The surface this nanobody covers is a mostly helical patch near the N-terminus of its target, a PF0610-like rubredoxin-like zinc beta-ribbon domain-containing protein from Candidatus Woesearchaeota. Hydrophobic side chains lie there beside glutamates and lysines. All the structures and binding changes described here are computational predictions, not observations.

Target sequence: MTRRKEIIEILKKHKISVQELTNIYKTEISEIMEDVDHIKTSFKQKFKTKPPQCNFCGFVYKERSKIKKPSRCPKCKHEDIIPLLFWIEE

Starting nanobody: QVQLQESGGGLVQPGGSLRLSCAASGSFRDILTQGWYRQTPGNQRELVATISSSGKIDYADSLKGRFTISRENAENTVYLQMNSLKPEDTAIYYCKYLILLRDDDIQIYWGQGTQVTVSS

Numbering runs sequentially along each chain, not by an antibody scheme. Target residues discussed here are numbered 25 or below, and all higher numbers belong to the binder.

At the start, the binder's CDR3 loop lays L98, I106 and I108 over target I10, I24 and Y25, while D104 rests on H14. Salt bridges join binder D30 to target K13, D58 to K5, and K96 to E6.

## Design 1

Introducing S52A+S54Y+K56R+I106R is predicted to lower binding sharply, so the starting design stays. Binder I106 lies against target I10, H14 and I24, where arginine's charge would probably be costly to bury. However, the variant has no reliable pose, and the CDR2 edits, near target E9 and K12, may share the blame.

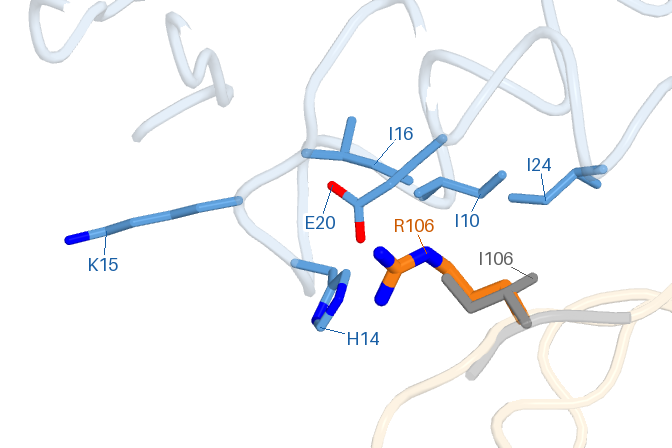
I106R overlaid on the earlier pose near target I10, H14 and I24, with the old side chain gray, the new one orange and target residues blue. Dashes in these pictures mark polar contacts in a single prediction; the text follows the consensus of the predictions, so the two can differ.

## Design 2

In the modelled complex, L32F+I108T binds less favorably than the starting design and is dropped. In CDR1, F32 settles against target I10, K13 and H14, where leucine makes only glancing contact. T108, though, gives up isoleucine's packing on I24 and Y25 and merely grazes I24. That loss of hydrophobic cover plausibly outweighs the new contacts.

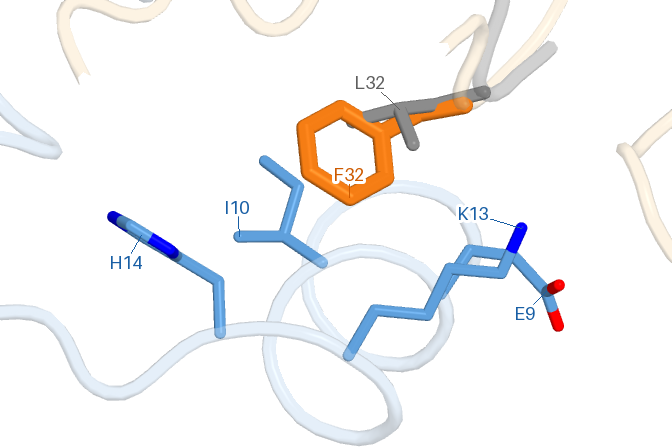
L32F beside target E9, I10, K13 and H14.

## Design 3

Following L98Y+I106W, the binder is expected to bind far less tightly, and neither edit is kept. Both original side chains touch target I10. Large aromatic rings may overcrowd this shared space, though no dependable pose confirms it.

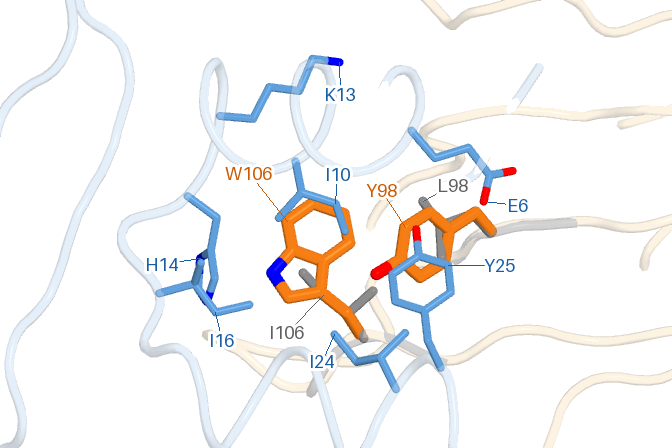
I106W+L98Y overlaid on the earlier pose near target I10, H14, I24 and Y25.

## Design 4

Modelling suggests that with T50A+L98M the binder roughly retains its affinity, so the starting design stays. Lacking a hydroxyl, A50 loses the hydrogen bond to the backbone of target M1 but still touches that residue. The longer M98 reaches beyond I10 to E6 and Y25. Elsewhere, binder S52 and D58 gain contacts while T33 and D104 lose them, so the changes may cancel.

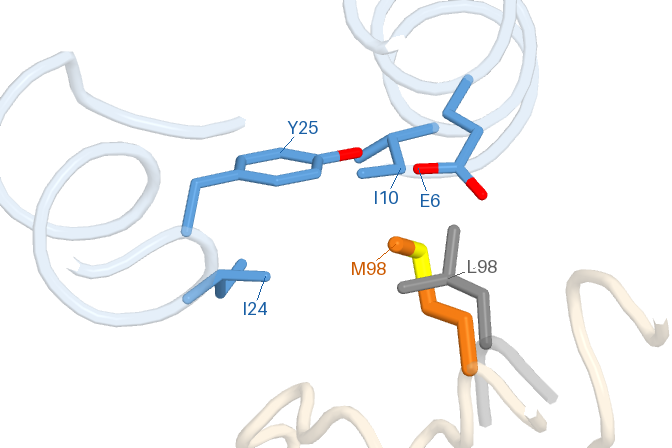
L98M among target E6, I10, I24 and Y25.

## Design 5

Introducing L32Y+T33L+D58G+I108Q lowers predicted binding, and the set is discarded. It removes the T33 hydroxyl that bonds to target E6 and the D58 charge that pairs with K5, and it offers I24 and Y25 a polar amide. Any of these could matter, since the new contacts are uncertain.

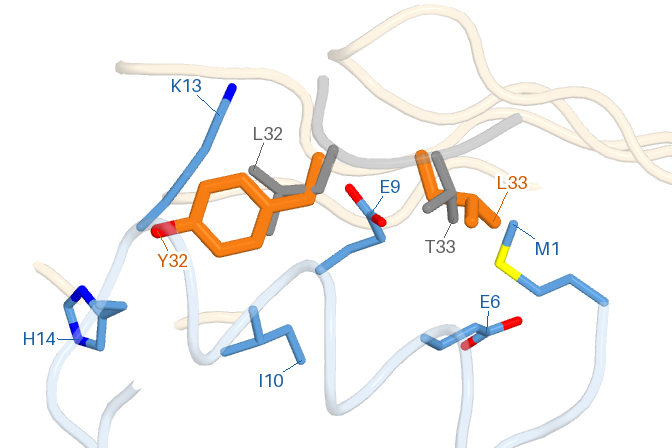
T33L+L32Y near target E6, E9, I10 and K13.

## Design 6

The L32V+S52R+I106Q+I108V variant is computed to bind much less favorably than the starting design and is set aside. Its placement is unresolved. Making 106 polar and shortening 108 probably weakens the cover over target I10, I24 and Y25, while arginine may not fit where S52 meets E9.

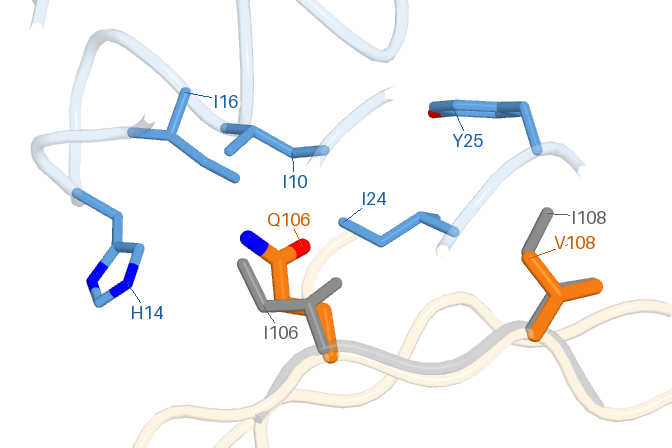
I106Q+I108V overlaid on the earlier pose near target I10, H14, I24 and Y25.

## Design 7

Following D30K+T33L+L98S+I106V, the binder is predicted to hold the target far less tightly, so nothing carries forward. D30K turns a salt-bridge partner of target K13 into a like charge, and L98S withdraws a hydrophobic side chain from I10. Both are plausible costs, but the pose is uncertain and no edit is isolated.

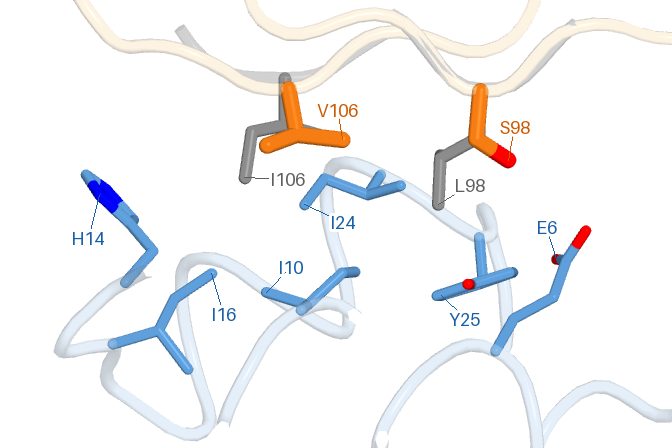
I106V+L98S overlaid on the earlier pose near target I10, H14 and I24.

## Design 8

Modelling suggests that T50F+D58I+D104S+I108F costs much of the binder's affinity, and it is rejected. No clear pose emerges. Phenylalanine cannot replace the hydrogen bond from T50 to target M1 and may be too bulky at either site, while isoleucine at 58 cannot form a salt bridge with K5.

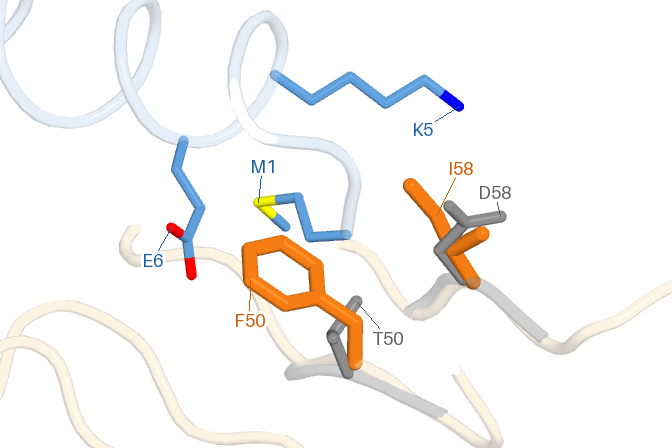
T50F+D58I overlaid on the earlier pose near target M1, K5 and E6.

## Design 9

Introducing F28I+D105R+I106V+I108L is predicted to raise binding greatly. This becomes the best design so far, and all four edits carry forward.

V106 still covers target I10, H14 and I24, and L108 still covers I24 and Y25. Positions 28 and 105 make no lasting target contact before or after. The differences lie elsewhere: binder L32 now presses on I10 and K13, and L100 on H14, while T33 loses its hydrogen bond to E6 and D58 its salt bridge to K5. The loops may seat more snugly on the hydrophobic patch, but no single edit can take the credit.

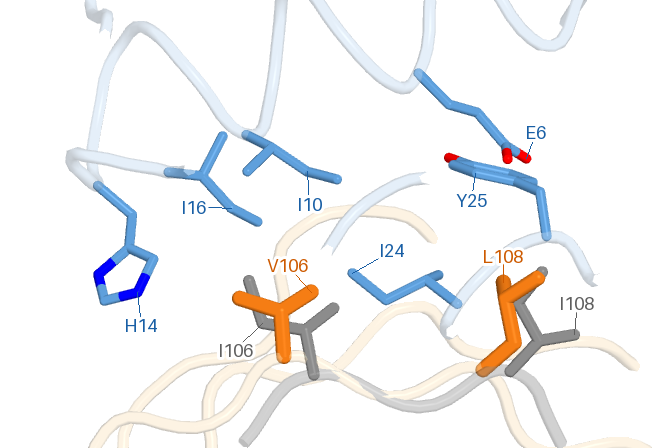
I106V+I108L against target I10, H14, I24 and Y25.

## Design 10

The T50I+S52R+D58L+L98I variant is computed to bind far less favorably than design 9, which stays. Its contacts cannot be assigned reliably. T50I removes the hydroxyl that bonds to target M1, and S52R adds bulk nearby. Even L98I may matter, because branching closer to the backbone changes the shape offered to I10.

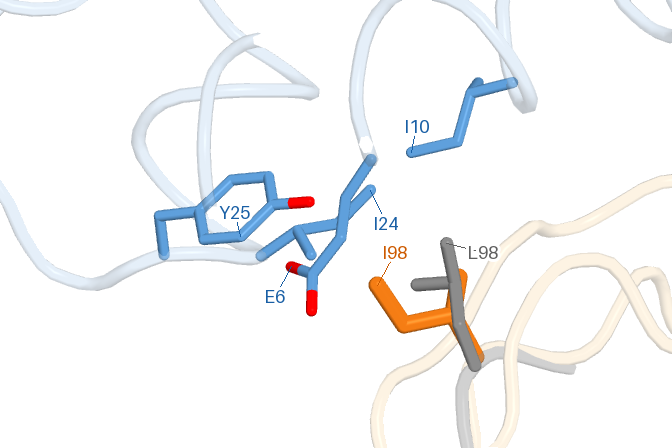
L98I among target E6, I10, I24 and Y25.

## Design 11

Following L98F+L100Q, binding is expected to be much weaker, and the pair is dropped. These CDR3 leucines rest on target I10 and H14, respectively. With no trustworthy new pose, we can only infer that a rigid ring fits poorly at 98, that a polar amide covers H14 less well, or both.

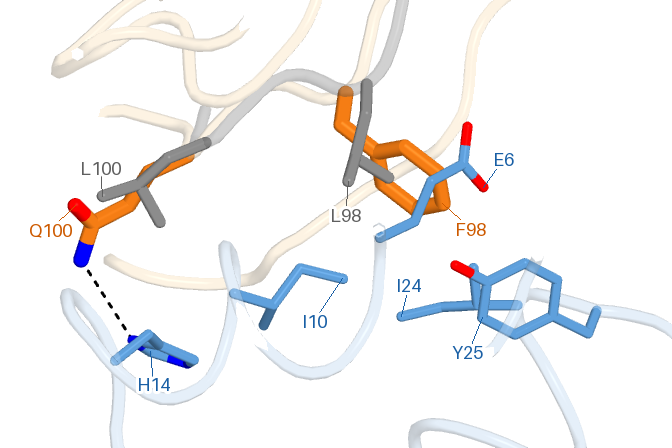
L98F+L100Q near target I10, H14, I24 and Y25.

## Design 12

Modelling suggests a large loss of affinity upon L32E+D104H, so design 9 stays. L32E places a carboxylate by target I10, where shedding water may cost more than attraction to K13 repays. D104H changes a residue that touches H14 and makes a backbone hydrogen bond with it. How either replacement sits is unclear.

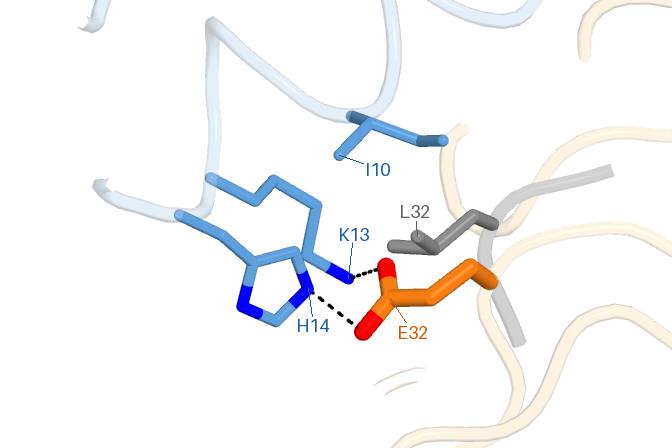
L32E beside target I10, K13 and H14.

## Design 13

Introducing T50I+K96Q+L98V+L100H lowers predicted binding steeply, and none of it is kept. Neutral glutamine cannot preserve the salt bridge from K96 to target E6, while the other edits alter the side chains meeting M1, I10 and H14. The variant has no settled pose, and the damage may be spread across the interface.

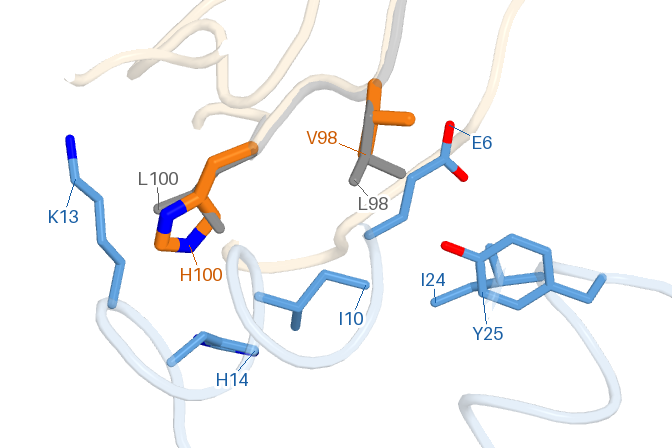
L98V+L100H overlaid on the earlier pose near target E6, I10 and H14.

## Design 14

The D30R+T33V+V106M+L108A variant is modelled as binding far less favorably than the best design so far and is discarded. Arginine at 30 would face the like charge of target K13, and alanine is probably too short to replace L108 over I24 and Y25. These readings rely on the old contacts, as the new ones are undetermined.

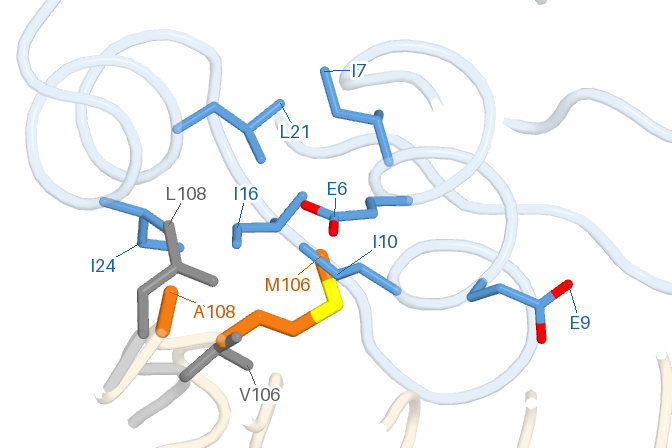
V106M+L108A overlaid on the earlier pose near target I10, I16, L21 and I24.

## Design 15

Following S53N+L100F+D104V+L108S, the binder is predicted to bind much less tightly, so design 9 stays. Small, polar serine would likely leave target I24 and Y25 uncovered, and positions 100 and 104, both against H14, change shape together. No reliable pose separates these effects.

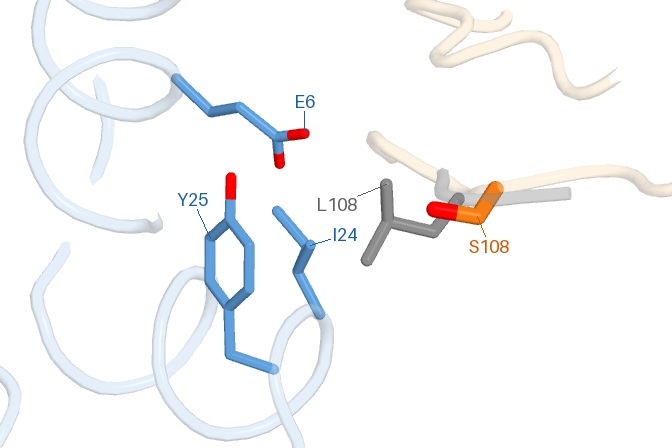
L108S near target E6, I24 and Y25.

## Design 16

Modelling suggests that with D30E+S53T+L100I+L108E the binder loses affinity, and the edits are dropped. E30 keeps the salt bridge to target K13, and position 53 remains peripheral. I100 now only brushes K13 and H14, while E108 abandons I24 and Y25 and sits near the like charge of E6. Lost packing and repulsion probably outweigh the contacts that binder T33 and L98 gain with E6.

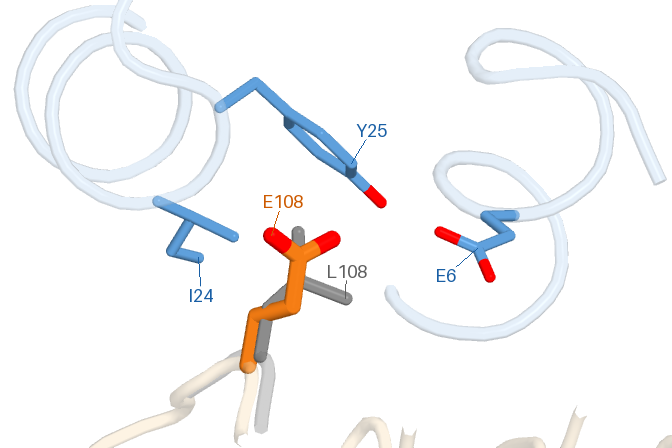
L108E near target E6, I24 and Y25.

## Design 17

Introducing T33V+K56D is predicted to raise binding. Both edits carry forward into the new best design so far.

Valine resembles threonine in shape and keeps its contacts with target M1 and E9. In design 9 the T33 hydroxyl no longer bonds to E6, so a methyl group may be easier to bury there. K56 has no steady partner, whereas D56 lies near the like charge of E9, which does not explain a gain. Nearby, however, binder D58 recovers its salt bridge with K5, perhaps helped by a more negative CDR2. Neither edit is tested alone.

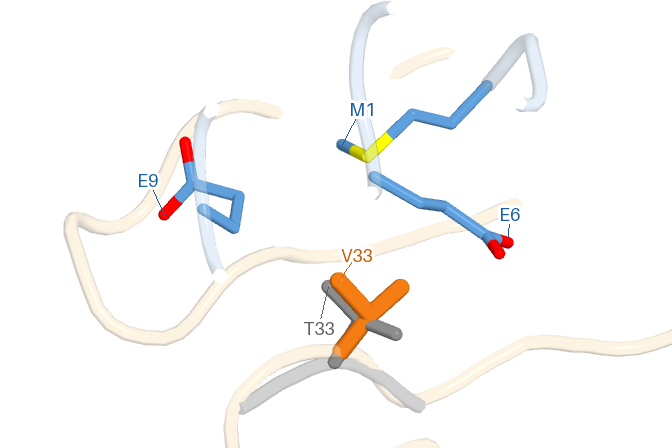
T33V beside target M1, E6 and E9.

## Design 18

The T50I+S52K+K96N+L98F variant is computed to bind far less favorably than design 17, which stays. It removes the groups that hydrogen-bond to target M1 and pair with E6, and adds bulk against E9 and I10. Lost polar contacts and crowding are reasonable suspects, although its position on the target is uncertain.

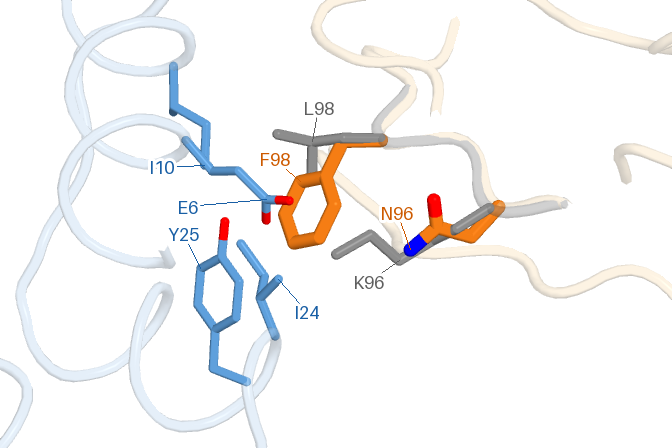
L98F+K96N overlaid on the earlier pose near target E6, I10, I24 and Y25.

## Design 19

Following L32F+S54M+D58N+L108M, the binder is expected to bind about as tightly as design 17 and does not replace it. F32 adds contact with target H14, M108 keeps I24 and Y25 covered, and M54, like serine, only skims E9. N58 loses the K5 salt bridge and most contact with M1. Elsewhere, binder S53 gains a hydrogen bond to K13, and V106 trades I10 for I16. Gains and losses appear to balance.

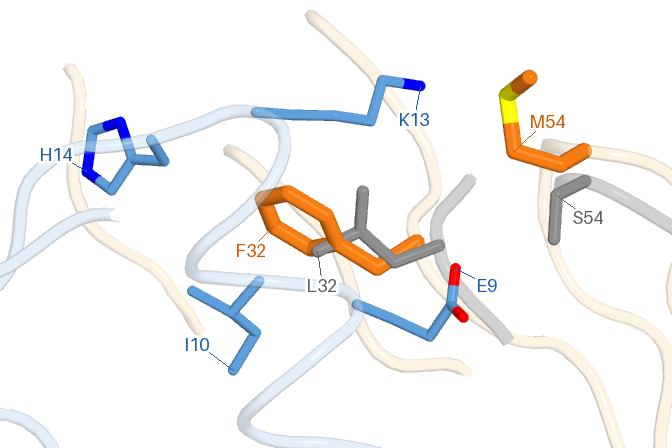
L32F+S54M near target E9, I10, K13 and H14.

## What the predictions favor

The best design overall is design 17, which carries F28I+T33V+K56D+D105R+I106V+I108L. It is predicted to bind far better than the start, with a confidently modelled interface.

Final sequence: QVQLQESGGGLVQPGGSLRLSCAASGSIRDILVQGWYRQTPGNQRELVATISSSGDIDYADSLKGRFTISRENAENTVYLQMNSLKPEDTAIYYCKYLILLRDDRVQLYWGQGTQVTVSS

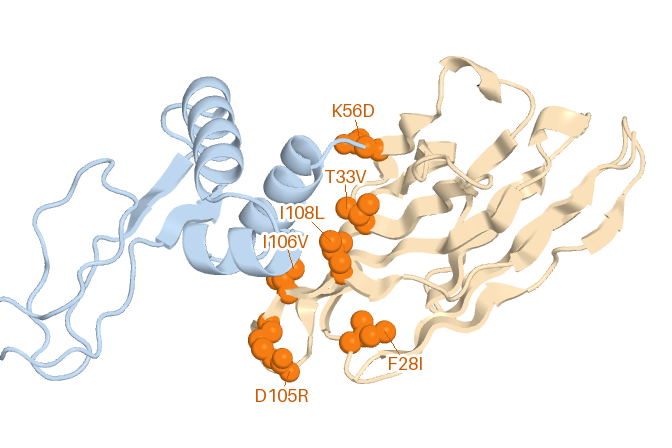
The whole final complex, with the target pale blue, the binder pale orange and side chains that differ from the start as orange spheres.

Because every design combines edits, the preferences at each position are inferences. Above all, the predictions favor medium-sized, nonpolar side chains over target I10, H14, I24 and Y25, supplied by binder L32, L98, L100, V106 and L108. Methionine appears tolerable at 98 and 108, as does phenylalanine at 32. Binder V33 extends the packing to target M1 and E9, and D104 helps hold H14.

Around this core, the predictions favor an acid at binder position 30 for target K13 and a lysine at 96 for E6. They also favor small residues at 50 and 52, beside M1 and E9. The hydrogen bond from T50 and the salt bridge from D58 to K5 seem more negotiable, since each is absent from a design that holds its ground.

The changes to avoid are those that accompany predicted losses: aromatic, beta-branched or polar residues at 98, bulky or polar ones at 106, and tiny, polar or charged ones at 108. The same goes for a positive charge at 30, a neutral residue at 96, and extra bulk at 50 or 52.